# Mutations in an antibody Fv designed against a WXG100 family protein

The target was a WXG100 family type VII secretion target from an unclassified Streptomyces.

Target sequence (residues unprefixed): MGAFSKFLGTPEERAEHVADRMDDAVDSLKHGDRPAAEATWRDINYDFDADERAGGRSIFARRHGI

Starting Fv (heavy chain H: and light chain L:, each numbered sequentially): VH: QVQLVQSGAEVKKPGSSVKVSCKASGYTFTSASINWVRQAPGQGLEWMGRIDPSDGWTDYNGKFKGRVTITADKSTSTAYMELSSLRSEDTAVYYCARGIMRDEPIAYWGQGTLVTVSS VL: DIVMTQTPLSLPVTPGEPASISCRSSKSLDDVFLPADIYWYLQKPGQSPQLLIYQISNRASGVPDRFSGSGSGTDFTLKISRVEAEDVGVYYCAQRSFLSATFGGGTKVEIK

The predicted pose of the binder on its target:
């Protein structure tokens, strides 16, 4: 890990991670686990800033044709 | 070129059902959701539901849940919307629409299908 | 249960002048369970709707740069910097999420 172990990635990589977390929430919904999906959404709002969430929403929307 | 081509206009009696088709071409059918939106005469747009064609997962506007069934046939790249227990208030143009994709910031809409419900 | 309130209902415009359409959501985009964003559509007479703006401020392919979107929280705006005759029709905002979409009531733009 070294001196860069805290580096979370580029803005693009962080936005991709947000979209992946949004996909996790969708997967929970598809398996009938709405509480898990809601928890994941709250975590996204807690763990990421507005710009990262906006980037993640854009990636997520394109993945799902929204 | 991406196209969404819908089935033709229909005239239905109250209490019956209608099934509108939406054939997609020019892209990978399973890579984007298909949405259904209706517009009553002189009125605005109303979202009815969506399907993810890759796995058939659907979600519906609660106003229509129980009367709307959306399906997809991957072998023909065709989505369907069936609305049951038709009433005169269901007279509208019904659209299918594909949203944007990662590599295409363009949305596509079908030409619309007029469904008229009358005695 | 998101409500999108669009104003004005009717917008007569003079060609070459700017126009502005407002859209207000009943919930902030950050408060919606699944990610939500704001889209703008134009429906020209006798046509299917066409996408103008996606995700608040991004122009769809082929949309002229006289169209711009902005906003945050609950308040969003579509601006046309110089209205042209081909811009007539009904403009709709929409709040779209993975689970649902809700359209505004529409704004009819017409040449006065």
């Amino acid at each position: 890990m070294g001196a860069f172990s805290k580096f979370l990635g580029t803005p693009e990589e962080r936005a991709e991670h947000v979209a992946d977390r949004m996909d996790d929430a969708v997967d929970s919904l598809k398996h009938g686990d709405r509480p898990a999906a809601e928890a994941t959404w709250r975590d996204i709002n807690y763990d990421f800033d507005a710009d990262e969430r906006a980037g993640g929403r854009s990636i997520f929307a394109r993945r799902h044709g929204i | 070129q991406v196209q969404l081509v819908q089935s033709g206009a229909e005239v239905k009696k109250p209490g019956s059902s209608v099934k509108v088709s939406c054939k997609a071409s020019g892209y990978t059918f399973t890579s984007a959701s298909i949405n259904w939106v209706r517009q009553a005469p002189g009125q605005g747009l109303e979202w009815m539901g969506r399907i993810d064609p890759s796995d058939g997962w659907t979600d519906y506007n609660g106003k229509f849940k129980g009367r709307v069934t959306i399906t997809a046939d991957k072998s023909t790249s065709t989505a369907y919307m069936e609305l049951s227990s038709l009433r005169s208030e269901d007279t509208a143009v019904y659209y299918c629409a594909r949203g944007i994709m990662r590599d295409e910031p363009i949305a596509y809409w079908g030409q619309g299908t007029l469904v008229t419900v009358s005695s | 249960d998101i409500v999108m309130t669009q104003t004005p209902l009717s917008l007569p415009v003079t060609p070459g002048e700017p126009a502005s359409i407002s859209c207000r959501s009943s919930k902030s985009l950050d408060d919606v369970f699944l990610p939500a964003d704001i889209y703008w559509y134009l429906q020209k007479p006798g046509q299917s709707p066409q996408l103008l703006i996606y995700q608040i401020s991004n122009r769809a392919s082929g949309v002229p740069d006289r169209f711009s979107g902005s906003g945050s929280g609950t308040d969003f705006t579509l601006k046309i910097s110089r209205v042209e005759a081909e811009d007539v029709g009904v403009y709709y905002c929409a709040q779209r999420s993975f689970l649902s979409a809700t359209f505004g009531g529409g704004t009819k733009v017409e040449i006065k």

All structures and outcomes described here were computed, and none was measured.

## Round 1: H:Ile100Pro + L:Asp30Glu

Computed against the starting design, H:Ile100Pro + L:Asp30Glu was strongly positive for binding. In CDR-H3, H:Ile100 had only grazed the target's C-terminal end, whereas proline rested against Arg62 and formed a backbone hydrogen bond with it. In CDR-L1, L:Glu30 preserved the salt bridges to Arg53 and Arg57. Arg62 also exchanged a hydrogen bond with L:Tyr54 for one with L:Tyr39. Proline may have stiffened the loop in a useful shape, although neither mutation was tested alone. The pair became the running best.

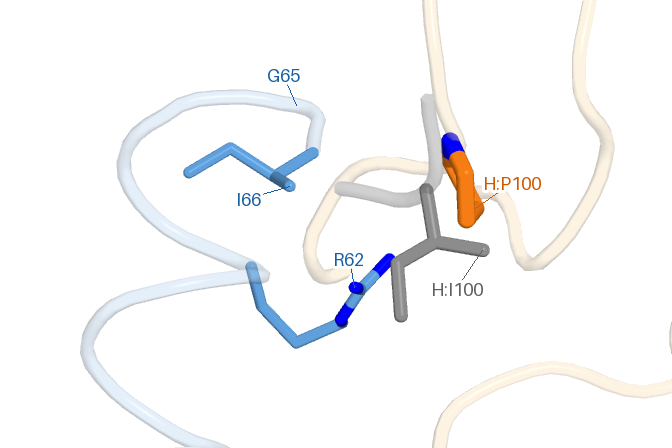
H:Ile100Pro with target Arg62, Gly65 and Ile66, showing the old side chain in gray, the new one in orange and target residues in blue. Dashes in these pictures mark polar contacts in a single prediction; the discussion ignores those that don't recur across predictions.

## Round 2: L:Val32Leu + L:Pro35Tyr

L:Val32Leu + L:Pro35Tyr probably impaired binding, according to the prediction. Both residues at L:32 merely brushed Trp41. L:Pro35 had contacted Met22, Trp41 and Arg57; tyrosine gave up Trp41 and reached Phe60, Ala61 and Ile66. Meanwhile, H:Pro100 lost its hold on Arg62, suggesting that the bulky ring disturbed the neighboring fit. Neither mutation was kept.

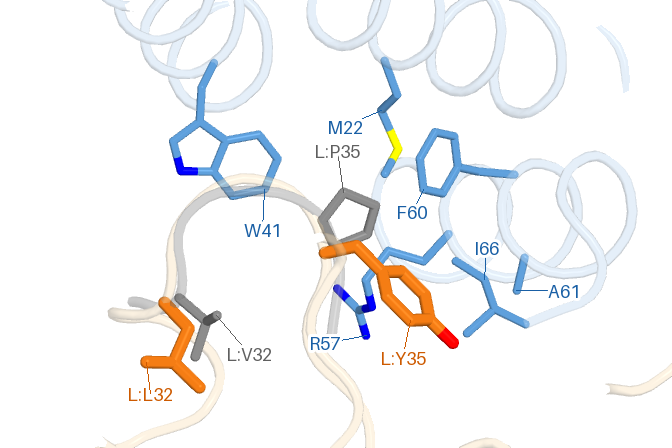
L:Val32Leu + L:Pro35Tyr with target Met22, Trp41, Arg57, Phe60, Ala61 and Ile66.

## Round 3: H:Pro100Asp + L:Phe33Tyr

The modelled interface after H:Pro100Asp + L:Phe33Tyr was plausibly far less stable, and the running best stood. The variant could not be placed reliably on the target, so its contacts were unknown. Aspartate replaced the proline lying against Arg62, while tyrosine added a hydroxyl to a ring nestled among Leu29, Arg34, Ala37, Glu38 and Trp41. Either polar group could have been costly to bury.

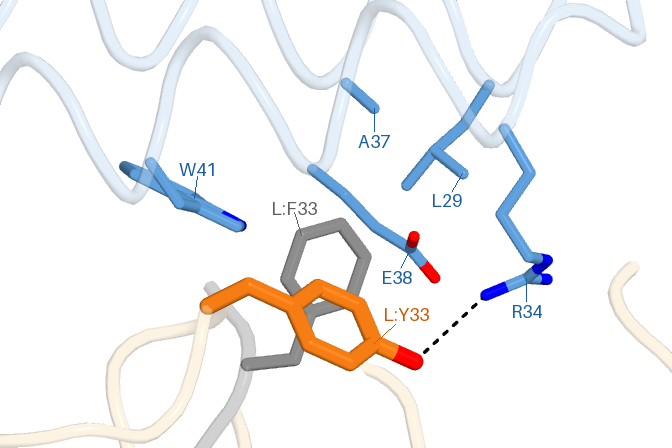
L:Phe33Tyr with target Leu29, Arg34, Ala37, Glu38 and Trp41.

## Round 4: L:Pro35Ser + L:Phe98Trp

In predicted binding, the L:Pro35Ser + L:Phe98Trp variant far outperformed the running best and replaced it. In CDR-L3, tryptophan retained phenylalanine's contacts with Val26, Phe60, His64 and Ile66 and extended to Leu29 and Lys30. Serine only skimmed proline's former partners, but the adjacent L:Leu34 settled against Met22 and Trp41. H:Ser33 also gained a main-chain hydrogen bond with His64. The larger ring may have filled this largely hydrophobic surface better, and serine may have let CDR-L1 adjust; their contributions were not separated.

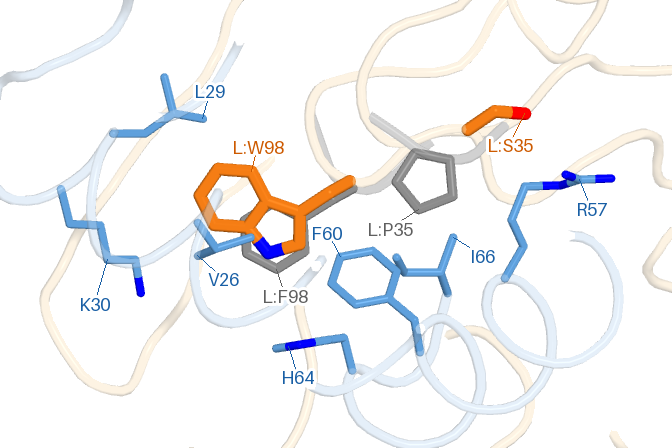
L:Pro35Ser + L:Phe98Trp with target Val26, Leu29, Lys30, Arg57, Phe60, His64 and Ile66.

## Round 5: H:Ser33Asp + L:Phe33Arg + L:Leu34Arg + L:Trp98Phe

After H:Ser33Asp + L:Phe33Arg + L:Leu34Arg + L:Trp98Phe, predicted affinity was much lower, and the set was discarded. H:Asp33 kept the main-chain bond to His64. L:Arg33 formed a salt bridge with Glu38 and stayed against Trp41, but lost Leu29, Arg34 and Ala37. L:Arg34 made no lasting contact, and L:Phe98 relinquished Leu29, Lys30 and His64. The new charge pair apparently could not compensate for the lost packing.

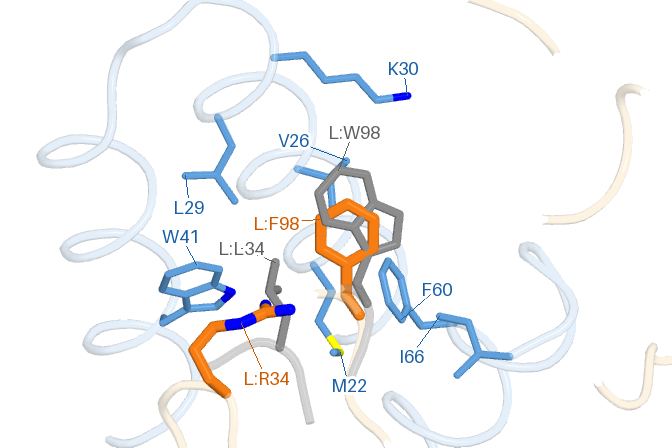
L:Leu34Arg + L:Trp98Phe with target Met22, Val26, Leu29, Lys30, Trp41, Phe60 and Ile66.

## Round 6: H:Ser54Gly + H:Pro100Asp

Computed against the running best, H:Ser54Gly + H:Pro100Asp was strongly negative for binding and was not retained. Glycine removed a marginal contact with Lys30. H:Asp100 engaged Gly65 through packing and a main-chain hydrogen bond, in place of proline's contacts with Arg62, and the bond between H:Ser33 and His64 disappeared. Together with round 3, this cast suspicion on the aspartate without isolating it.

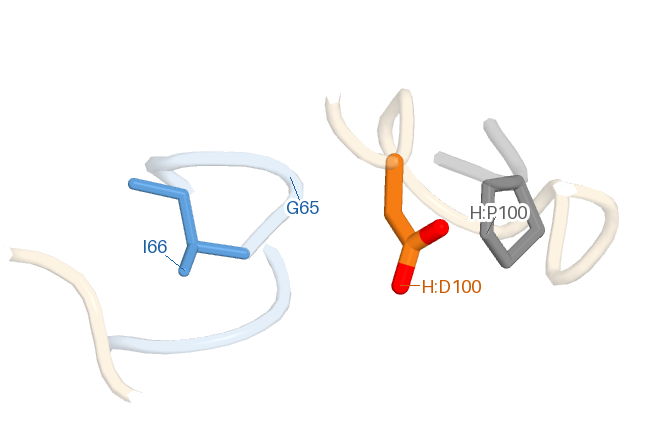
H:Pro100Asp with target Gly65 and Ile66, the old binder superimposed on the new pose.

## Round 7: L:Phe33Asp + L:Asp37Arg

L:Phe33Asp + L:Asp37Arg probably impaired binding severely, as modelled, and was dropped. No dependable complex emerged. Judging from the earlier contacts, aspartate would have replaced a well-packed ring with a negative charge near Glu38. Arginine at L:37 would have turned a salt bridge with Arg57 into a meeting of like charges.

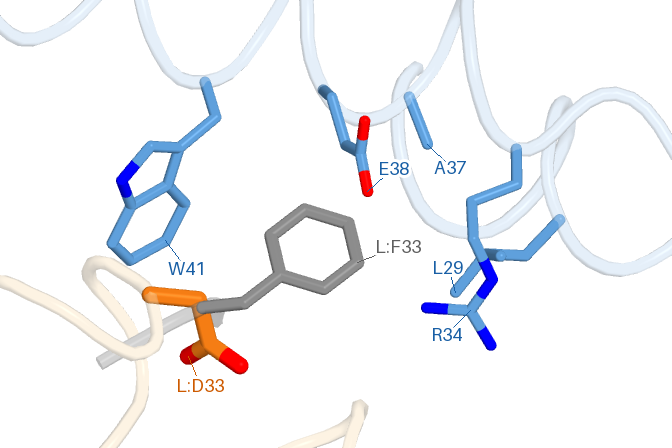
L:Phe33Asp with target Leu29, Arg34, Ala37, Glu38 and Trp41.

## Round 8: H:Ala32Leu + H:Trp57Val + L:Gln55Tyr + L:Trp98Val

The predicted interface after H:Ala32Leu + H:Trp57Val + L:Gln55Tyr + L:Trp98Val was plausibly much less stable, leaving the running best unchanged. The binding geometry was too uncertain to interpret. Both tryptophans had covered Leu29 and Lys30, which the short valines would presumably struggle to do. The set also removed a glutamine hydrogen-bonded to Ser58, Arg62 and the Arg57 backbone, and added bulk at H:32 beside His64 and Gly65.

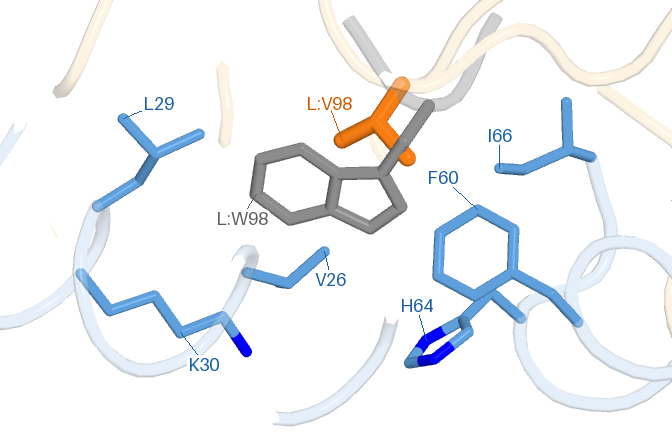
L:Trp98Val with target Val26, Leu29, Lys30, Phe60, His64 and Ile66.

## Round 9: H:Ser31Glu + L:Leu34Val

The H:Ser31Glu + L:Leu34Val variant fell far short of the running best in predicted binding and was set aside. It yielded no trustworthy placement. H:Ser31 had lain at the fringe, near Arg63 and His64, while L:Leu34 had pressed against Met22 and Trp41. Valine may have been too short to reach them, but the cause remained unresolved.

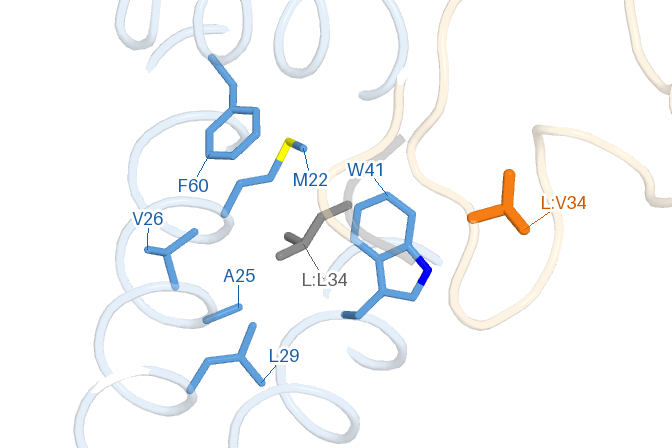
L:Leu34Val with target Met22, Ala25, Val26, Leu29, Trp41 and Phe60, the variant superimposed on the earlier design's pose.

## Round 10: H:Ser31Leu + H:Trp57Tyr + L:Leu29Val + L:Gln55Asn

After H:Ser31Leu + H:Trp57Tyr + L:Leu29Val + L:Gln55Asn, predicted affinity was higher, and all four mutations were carried forward. H:Leu31 remained peripheral, and L:Val29, like its predecessor, had no persistent target contact. H:Tyr57 kept Lys30 but lost Leu29. The shorter L:Asn55 stayed against Ser58 without glutamine's hydrogen bonds.

These local changes did not explain the gain, which may have arisen nearby. L:Leu34 reached Ala25, L:Ala36 met Phe60, and L:Asp37 switched its salt bridge from Arg57 to Arg62.

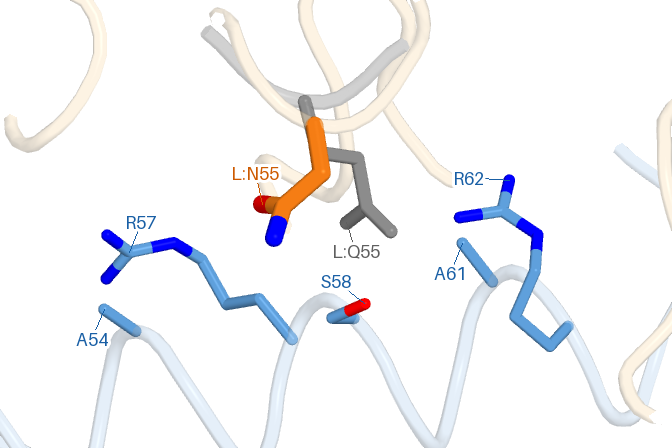
L:Gln55Asn with target Ala54, Arg57, Ser58, Ala61 and Arg62.

## Round 11: L:Leu34Phe + L:Asn55Glu

Relative to the running best, L:Leu34Phe + L:Asn55Glu was computed to be strongly negative for binding and was rejected. Phenylalanine added Val26 and Leu29 to leucine's contacts, and glutamate gained a hydrogen bond to Ser58 and a salt bridge to Arg62. However, L:Phe33 lost Leu29, L:Ala36 lost Phe60, and L:Asp37 moved from Arg62 back to Arg57. The new side chains seemed to compete with established residues for partners, though this hardly accounted for so large a decline.

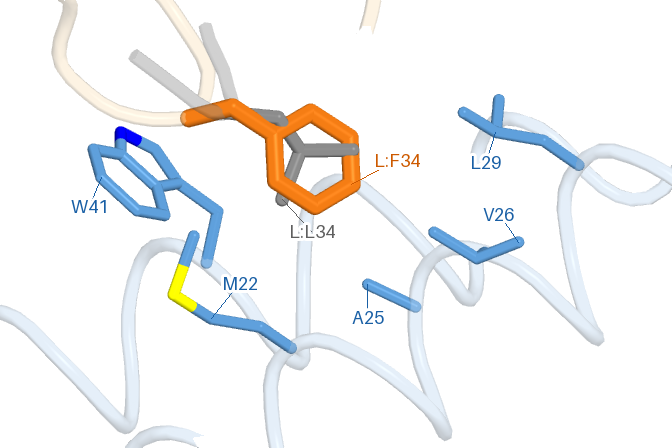
L:Leu34Phe with target Met22, Ala25, Val26, Leu29 and Trp41.

## Round 12: H:Tyr57Lys + H:Arg98His + L:Val32Phe + L:Ala36Leu

By prediction, H:Tyr57Lys + H:Arg98His + L:Val32Phe + L:Ala36Leu probably weakened binding greatly, and none of it was kept. Without a credible complex, only the old contacts offered clues. Lysine would have put a positive charge beside Lys30, and leucine might have crowded the spot where L:Ala36 met Phe60. H:Arg98 and L:Val32 had only grazed Gly65 and Trp41, respectively.

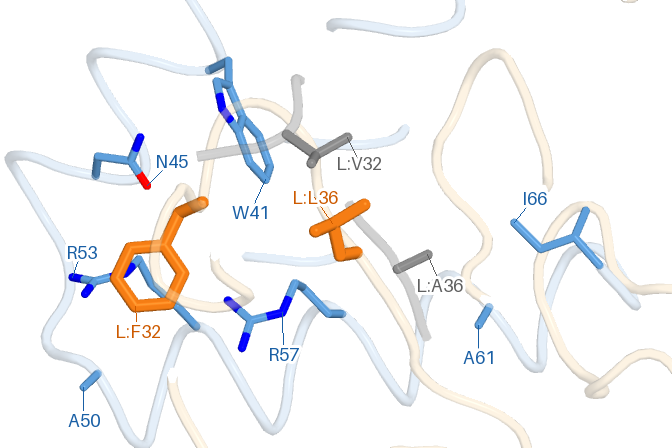
L:Val32Phe + L:Ala36Leu with target Trp41, Asn45, Ala50, Arg53, Arg57, Ala61 and Ile66, the variant superimposed on the earlier design's pose.

## Round 13: H:Asp55Leu + H:Gly99Ser + L:Val32Ile + L:Tyr39Asn

The computed interface after H:Asp55Leu + H:Gly99Ser + L:Val32Ile + L:Tyr39Asn was plausibly far less stable, so the running best remained. The Fv shifted, and none of the new residues held a consistent target contact. H:Asp55 had formed a salt bridge with Lys30, H:Gly99 a main-chain bond with Gly65, and L:Tyr39 hydrogen bonds with Arg62 and the Ile66 backbone. H:Asp52 and H:Tyr57 also lost Lys30, suggesting that the removed polar contacts had helped to orient the binder.

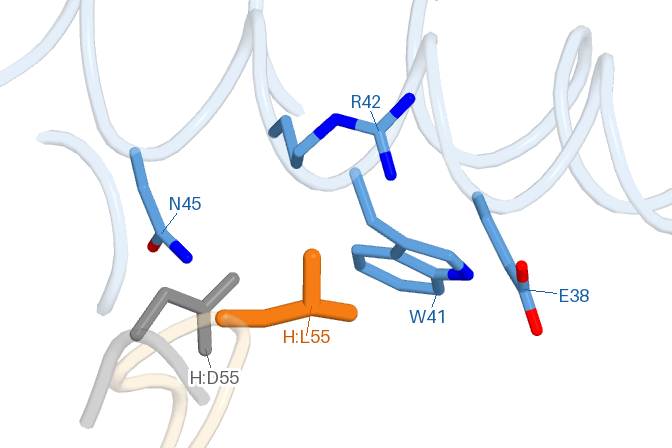
H:Asp55Leu with target Glu38, Trp41, Arg42 and Asn45, the old binder superimposed on the new pose.

## Round 14: H:Leu31Glu + L:Leu34Tyr

The H:Leu31Glu + L:Leu34Tyr variant greatly underperformed the running best in modelled binding and was discarded. Glutamate, like leucine, only brushed Arg63 and His64. Tyrosine kept Ala25 but traded Met22 and Trp41 for Val26 and Leu29. As in round 11, L:Ala36 lost Phe60, hinting that an aromatic ring at L:34 distorted the loop's fit, although H:Glu31 could also have contributed.

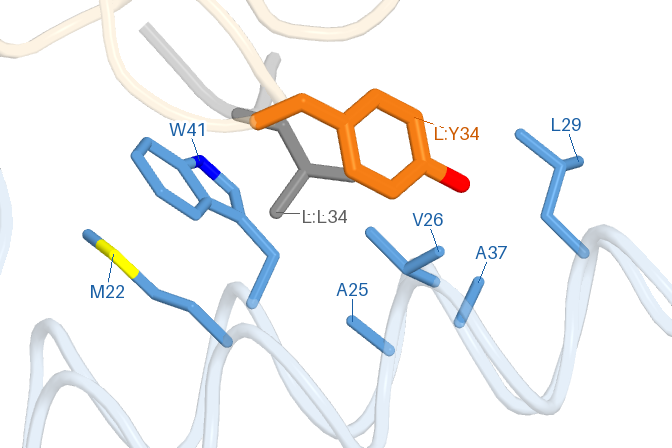
L:Leu34Tyr with target Met22, Ala25, Val26, Leu29, Ala37 and Trp41.

## Round 15: L:Ala36Lys + L:Asp37Gln + L:Tyr39Phe + L:Arg96Tyr

After L:Ala36Lys + L:Asp37Gln + L:Tyr39Phe + L:Arg96Tyr, expected affinity was much lower, and the set was not adopted. The variant's position on the target was uncertain. The mutations removed both the charge and the hydroxyl that had engaged Arg62, put lysine beside hydrophobic Phe60, and replaced an arginine lying against Ile66. Any of these could have mattered.

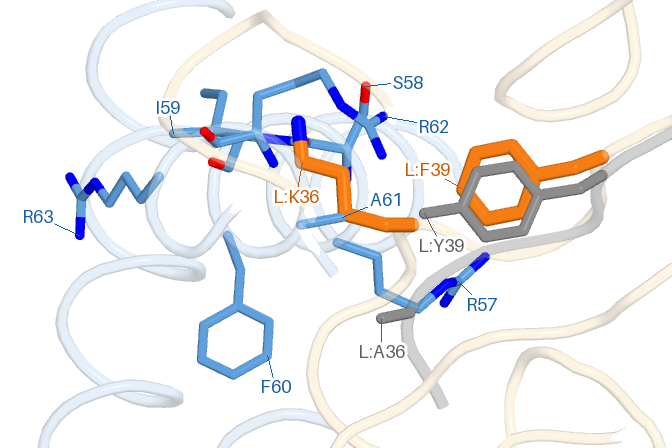
L:Ala36Lys + L:Tyr39Phe with target Arg57 through Arg63, the variant superimposed on the earlier design's pose.

## The resulting design

The overall best design came from round 10 and was predicted to bind far better than the start. It carried H:Ser31Leu + H:Trp57Tyr + H:Ile100Pro + L:Leu29Val + L:Asp30Glu + L:Pro35Ser + L:Gln55Asn + L:Phe98Trp, and its interface was modelled with confidence.

Final sequence: VH: QVQLVQSGAEVKKPGSSVKVSCKASGYTFTLASINWVRQAPGQGLEWMGRIDPSDGYTDYNGKFKGRVTITADKSTSTAYMELSSLRSEDTAVYYCARGPMRDEPIAYWGQGTLVTVSS VL: DIVMTQTPLSLPVTPGEPASISCRSSKSVEDVFLSADIYWYLQKPGQSPQLLIYNISNRASGVPDRFSGSGSGTDFTLKISRVEAEDVGVYYCAQRSWLSATFGGGTKVEIK

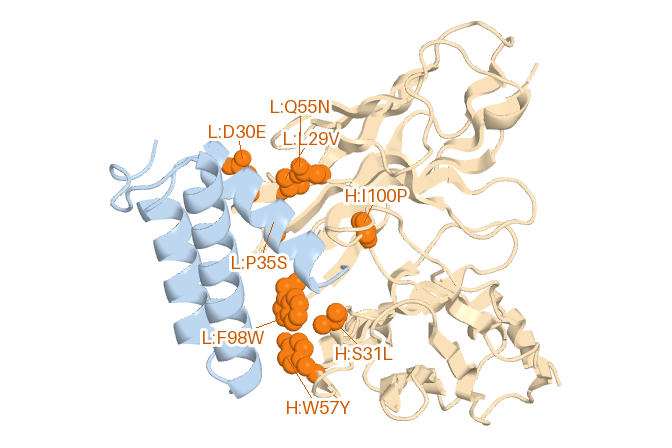
The whole final complex, with the target in pale blue, the binder in pale orange and side chains that differ from the start as orange spheres.

## What the predictions favored

The predictions favored hydrophobic light-chain residues against the target's helices: L:Phe33 between Leu29 and Trp41, a medium-sized aliphatic L:Leu34 against Met22, Ala25 and Trp41, a small L:Ala36 against Phe60, and a large aromatic L:Trp98 across Val26, Phe60, His64 and Ile66.

They also favored polar anchors around this core. Acidic H:Asp52 and H:Asp55 paired with Lys30, flanked by an aromatic ring at H:57. L:Asp37, L:Tyr39 and H:Pro100 held Arg62, while the backbones of H:Ser33 and H:Gly99 bonded to His64 and Gly65.

Because mutations always came in groups, the cautions remained inferences. The predictions argued against polar or charged replacements for L:Phe33, shorter, aromatic or charged residues at L:34, bulk at L:35 or L:36, smaller residues at L:98, aspartate at H:100, and removal of the acids facing Lys30 and Arg62. They favored preserving established contacts over adding new ones at a neighbor's expense.